Fitting a minibinder to a bacterial thioredoxin family protein

A tryptophan sits in a loop of our target, a thioredoxin family protein from Pseudomonas qingdaonensis, offering a broad aromatic face for a binder to lean on. Around it are a helix bearing both oily and charged side chains, and a mostly polar loop.

The target sequence: VSAWQTVNTPAALDGLLAEARAAGQPLLLDWYADWCISCKVIKHDVLGDPAVQAQLQGYRLVRFDITESNAEQRALLDRYQLFGPPGFLVFAANGSEKTDSRVIGEVKAGEFAEHLARIRSEVGL

The starting minibinder, 63 residues long: SEEEDEFIFKVIVESIESLIRIIIKIIEEGGPDADEDQLRRLIRILIQTIIELIRFIRRRANR

Folding the sequences together gives this model.
Amino acid sequence: VSAWQTVNTPAALDGLLAEARAAGQPLLLDWYADWCISCKVIKHDVLGDPAVQAQLQGYRLVRFDITESNAEQRALLDRYQLFGPPGFLVFAANGSEKTDSRVIGEVKAGEFAEHLARIRSEVGL
Amino acid sequence: SEEEDEFIFKVIVESIESLIRIIIKIIEEGGPDADEDQLRRLIRILIQTIIELIRFIRRRANR
């Protein structure tokens, strides 16, 4: 089981992104809130799936918790041009976001596993 | 299935509890200086979540 690091401030997120870039490690960013029903369903049904877990190997796994929806969290959503959770953003080993690889909204485990498999070489895995 | 329904119900209830807890915290800590945009957004989400609970209950009652 891959370990997720949870942060809730833009500074903490930017720090983790910088660490992943320095390590040459791709990063998968999960936008999450405790009040987000679909986030909890995805966590339970999608992220727990063995095929998905196999594809997550090699990624730095980071969860951004926007439960409080405070001003800096809302500004961060605006910076990434997002409206809220759920969403997965993909950062390649060189630190750049692959914006064409975002998964916004609900997704099924099979679809997510196939998506991750398709982009694996592109992100440096 | 009954297991899926129980899970969804649990998640909806947990979402409502989380929203209420956060809203109360913002009001108590901020007083007159509470972030109105933050509150308005969270209250809107709370209302939407309560509507989802009502829809869920109706769907089960019609089975």

That tryptophan is the target's W35, and both binder helices start out touching it. The first also runs along target I37, K40, V41 and H44, while the second reaches the polar loop, T67 to N70. A script chooses the mutations and applies them to the best design so far, called the parent. All structures and effects on binding here are computed predictions, and none has been measured.

The first design is I22→E/R41→H/T49→N/F56→H. On the binder's first helix, I22 rests on target T67. On the second, R41 lies against target R74, T49 grazes target I37, and F56 has no stable contact. Should these mutations be adopted, the target is predicted to be held more tightly, so this becomes the parent. Binder E22 touches target T67 and E68, and N49 packs against I37 and hydrogen bonds to the W35 backbone, as binder S15 stops doing so. H41 no longer crowds R74 with a positive charge, which plausibly helps, though no mutation is tested alone.

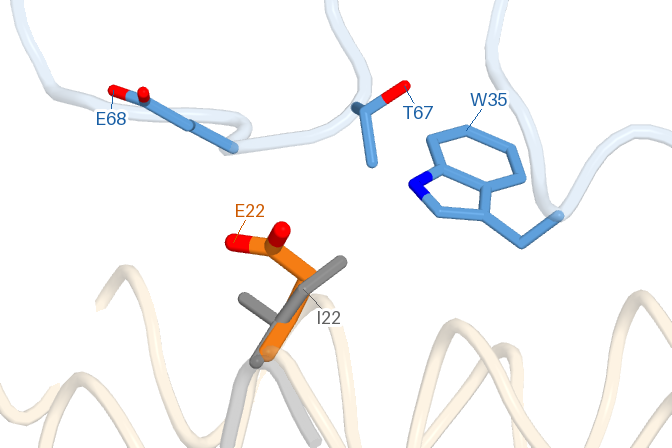
I22→E near target W35, T67 and E68, with the old side chain gray, the new one orange and target residues blue. Only one of the repeated predictions is pictured each time, with dashes for its possible hydrogen bonds; only those that persist from model to model count as bonds in the text.

Next is I8→M/G30→K, both in the first helix. I8 only brushes target V41, and G30 makes no lasting contact. Adding the pair should make binding tighter, and both are carried forward. M8 now settles against V41 while K30 stays off the target, suggesting that flexible methionine reaches this oily patch better.

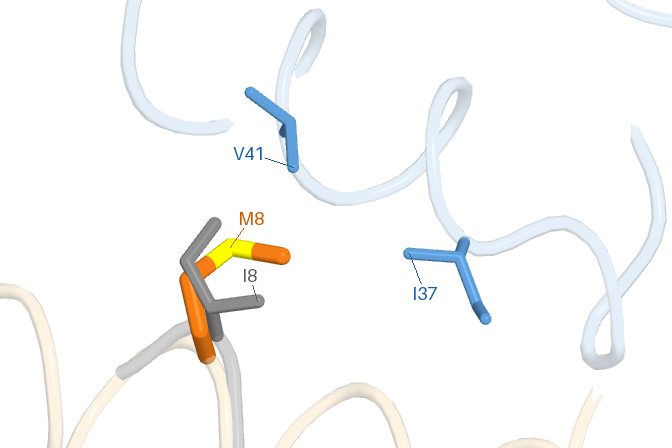
I8→M beside target I37 and V41.

I45→S/E52→Y changes the second helix, where I45 leans on target W35 and E52 on target I37. Carrying these, the binder is expected to bind worse than the parent. Y52 still meets I37, but S45 hardly reaches W35. Although binder H41 gains contact with the ring, losing isoleucine's nonpolar bulk is the likely cost.

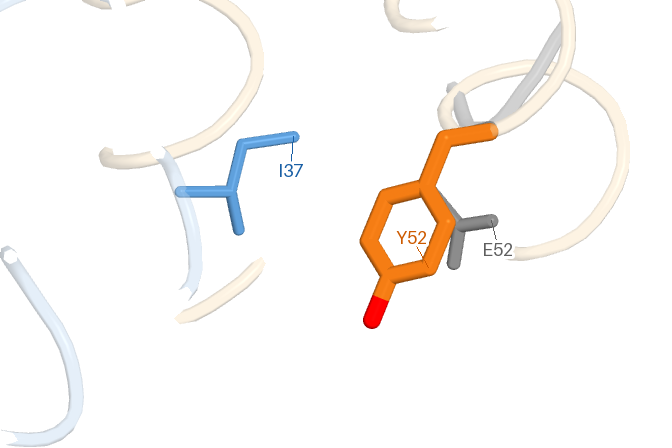
E52→Y beside target I37.

I12→V/L42→M swaps an oily residue on each helix, with I12 lying against target I37 and L42 against target W35. If these are adopted, the predicted hold on the target weakens. V12 keeps its contact, but M42 only skims W35, and binder Q38 loses target N70. Shape seems to matter here as well as oiliness.

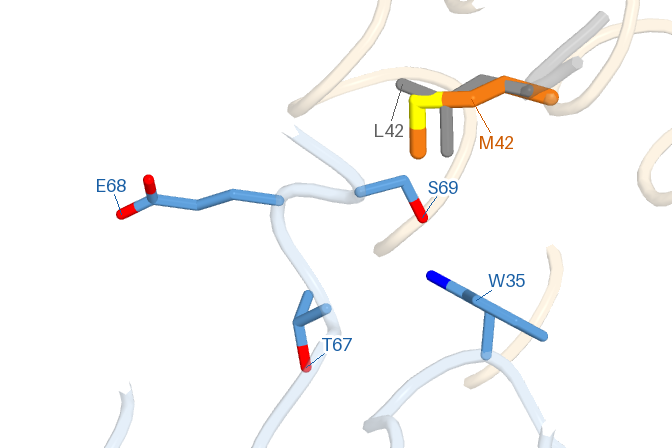
L42→M among target W35, T67, E68 and S69.

I12→T/E14→K alters the same I37 contact along with binder E14, which forms a salt bridge to target K40. These mutations should make binding weaker. T12 still touches I37, but K14 has no stable partner, as might be expected of one lysine near another. Binder V11 and N49 also lose I37, and N49 its hydrogen bond, though S15 gains I37. Both charge and disturbed packing may contribute.

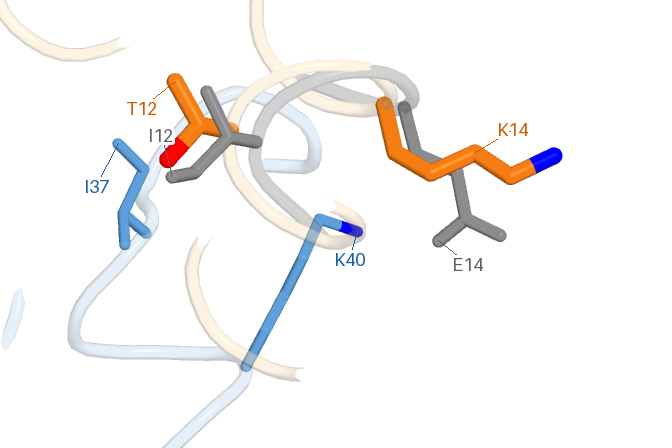
I12→T/E14→K with target I37 and K40.

F7→Y/Q38→W/I45→W/E52→K spans the interface. Binder F7 lies on target V41 and H44, while Q38 hydrogen bonds to the backbone of target E68 and touches S69 and N70. I45 and E52 cover target W35 and I37. With this set, the binder is predicted to bind far worse than the parent. New contacts do form: Y7 bonds to the target's K40 backbone, and W38 bonds to S69 and reaches W35, R74 and L77. Yet Y7 loses V41, W38 lacks the E68 bond, and K52 scarcely meets I37. The bulkier residues may be trading away a better fit.

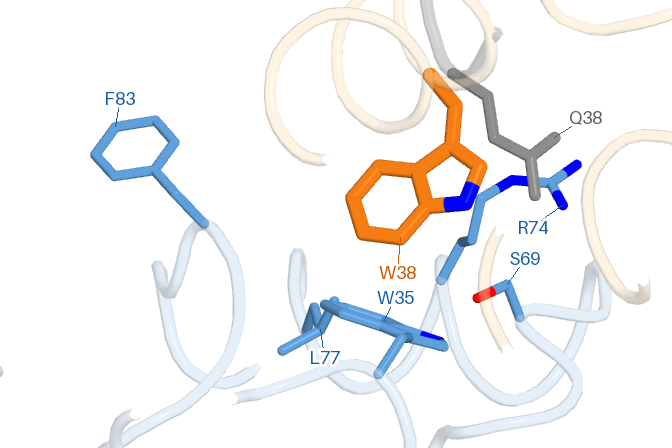
Q38→W near target W35, S69, R74 and L77, with the old binder laid onto the new pose.

V11→I/E14→D/L19→I/E22→P runs along the first helix. V11 touches target I37 and K40, E14 pairs with K40, L19 meets W35, and E22 meets T67. Should these be adopted, the modelled grip loosens. I11 and I19 keep their partners, but the shorter D14 loses the salt bridge, even as binder S15 bonds to K40. P22 hardly touches T67, and binder L42 leaves W35. Proline may also distort the helix.

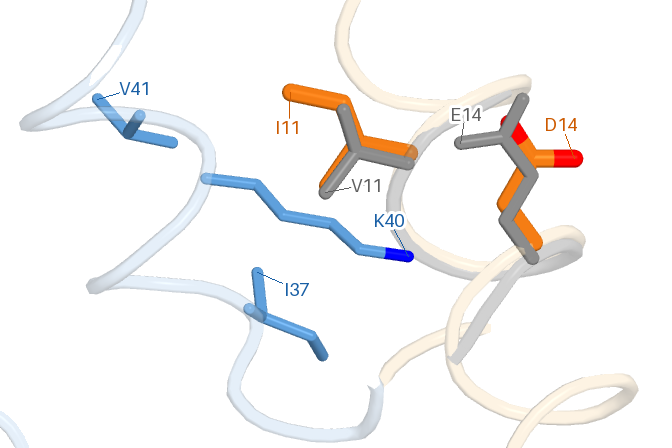
V11→I/E14→D beside target I37, K40 and V41.

E22→Q/D35→Q removes negative charges from E22, which rests on target T67, and from D35, a binder loop residue salt-bridged to target R74. Adding these should make binding much weaker. Q22 shifts to target E68, and Q35 finds no steady partner. The lost bridge is a reasonable suspect, since glutamine cannot balance arginine's charge.

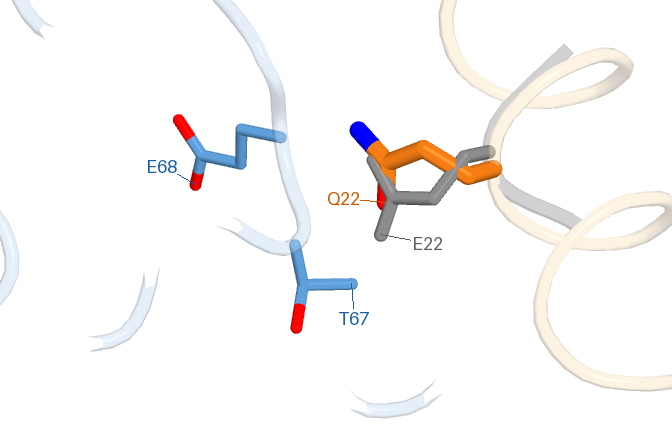
E22→Q beside target T67 and E68.

In M8→V/S15→Y/S18→F/H41→Q, the outgoing M8 touches target V41, both serines touch target W35, S18 also meets D34, and H41 grazes W35 and S69. Carrying the set, the binder is expected to bind far worse than the parent. It cannot be placed reliably, so there are no new contacts to read. Aromatic rings may not fit where the small serines sat.

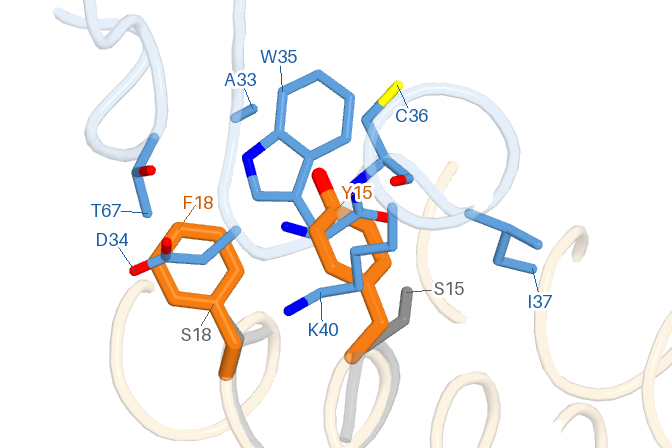
S15→Y/S18→F near target D34, W35 and I37, with the variant laid onto the parent's pose.

V11→E/S15→I/Q38→N/L42→Y changes V11 on target I37 and K40, S15 and L42 on target W35, and Q38 on the polar loop. With these adopted, the target is predicted to be held far more weakly. No dependable arrangement emerges. A charge against oily I37, crowding at W35 and a shorter reach to the loop are all possible causes.

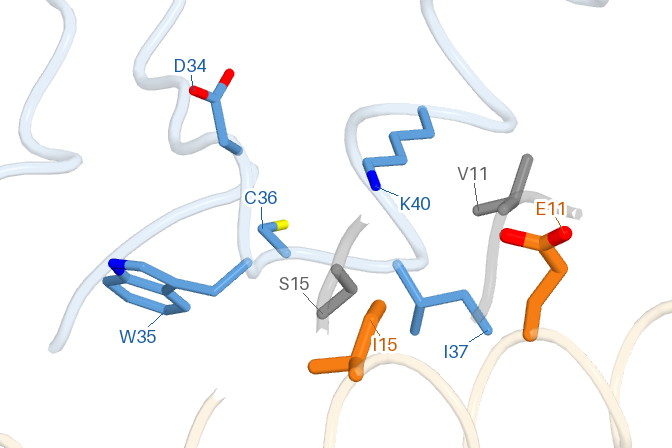
V11→E/S15→I near target D34, W35, I37 and K40.

M8→Q/S18→F replaces the methionine on target V41 and the serine on target D34 and W35. This pair should make binding much weaker. The binder's position is again uncertain. Both designs containing F18 fare badly, but both also give up M8, so the two effects cannot be separated.

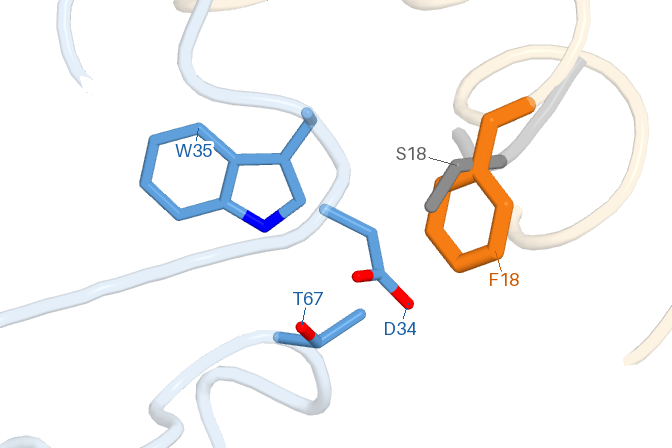
S18→F among target D34, W35 and T67.

E22→V/N49→T changes E22, on target T67, and N49, which bonds to the target's W35 backbone and touches I37. Carrying these, the binder is predicted to bind about like the parent, which stays in place. Both new residues only brush the target, but binder K25 gains a salt bridge to target E68, perhaps offsetting the lost hydrogen bond.

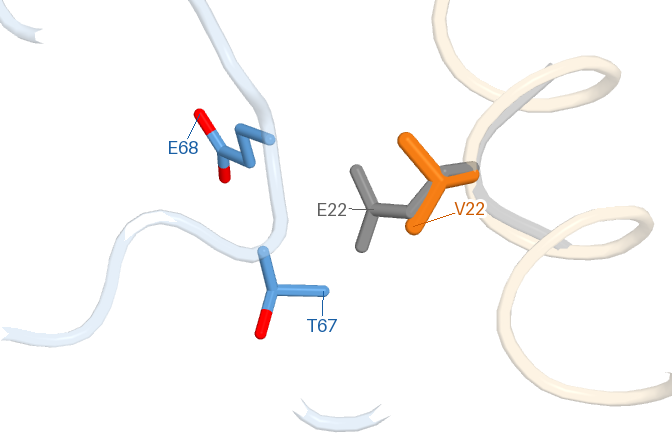
E22→V beside target T67 and E68.

Q38→L/H41→L puts leucines on the second helix, where Q38 grips target E68, S69 and N70 and H41 skims W35 and S69. Should they be adopted, the computed hold becomes much weaker. L38 retains only S69, L41 has no lasting contact, and binder L42 loses W35. Leucine's side chain cannot hydrogen bond to the E68 backbone, which probably matters on so polar a loop.

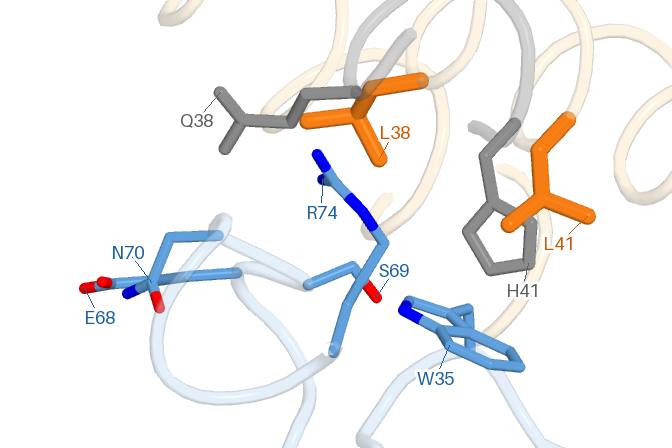
Q38→L/H41→L near target W35, E68, S69, N70 and R74.

F7→W/S18→I enlarges first-helix residues, F7 on target V41 and H44 and S18 on target D34 and W35. Adding these should make binding tighter, and this design becomes the parent. W7 and I18 keep the same partners, so the contacts alone do not explain the gain. The larger side chains may cover those surfaces more fully.

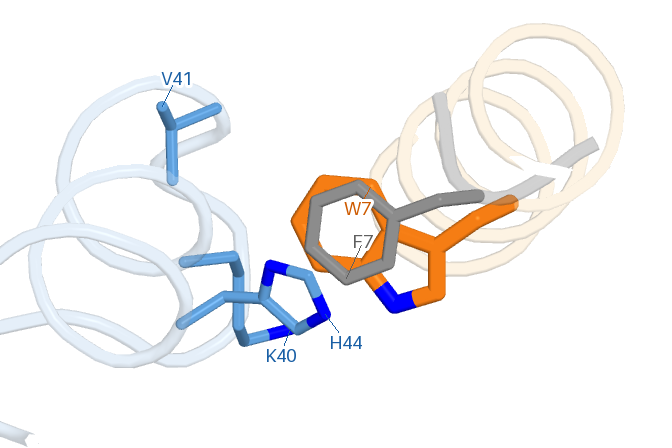
F7→W beside target K40, V41 and H44.

V11→H/N49→F alters both helices near target I37. V11 touches it and target K40, while N49 touches it and bonds to the W35 backbone. With this pair, the binder is expected to bind far worse than the parent. The prediction yields no trustworthy placement, possibly because the rings need more room than this spot offers.

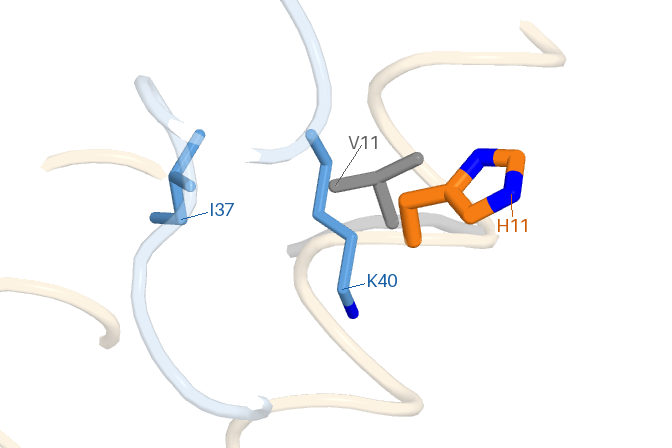
V11→H near target I37 and K40, with the variant laid onto the parent's pose.

D37→Q/L42→E sits on the second helix, where D37 grazes target R74 and L42 now rests on target W35 and S69. If these are adopted, the target is predicted to be held far more weakly. Q37 makes no stable contact, E42 bonds to S69 but leaves W35, and binder Q38 loses N70. A hydrogen bond seems poor compensation for nonpolar cover on the tryptophan.

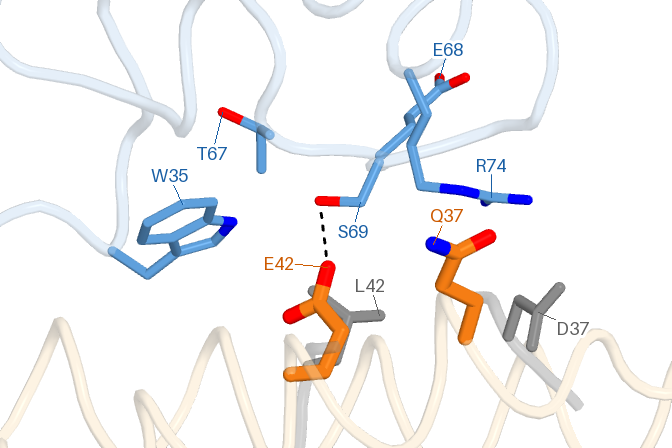
D37→Q/L42→E near target W35, S69 and R74.

The best design overall combines I22→E/R41→H/T49→N/F56→H, I8→M/G30→K and F7→W/S18→I. It is predicted to bind far better than the start, with a confidently modelled interface.

Its sequence: SEEEDEWMFKVIVESIEILIREIIKIIEEKGPDADEDQLRHLIRILIQNIIELIRHIRRRANR

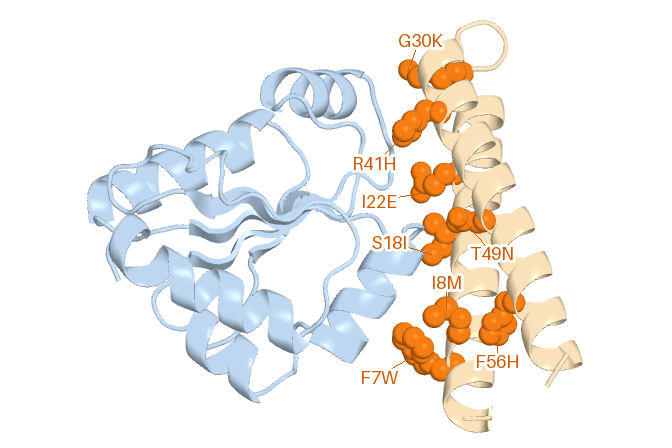
The whole final complex, with the target pale blue, the binder pale orange and side chains that differ from the start as orange spheres.

Because the mutations come in groups, lessons about single positions remain inferences. The predictions favor a snug, largely nonpolar collar around target W35, made of binder I18, L19, L42 and I45 with a small S15. Along the target's helix, they favor compact V11 and I12 against I37, methionine at binder position 8 against V41, and a large aromatic at position 7 over V41 and H44. Binder E52 and N49 also touch I37, though N49's backbone hydrogen bond appears replaceable.

Polar parts of the target call for polar partners: binder Q38 for the E68 backbone, and acidic D35 for R74, with no arginine at binder position 41. Designs that shorten binder E14 or reverse its charge do worse, although its bridge to target K40 is not among the final contacts. The predictions argue against rings at binder positions 11, 15 and 18, polar replacements at 42 and 45, and trading Q38 for oily bulk.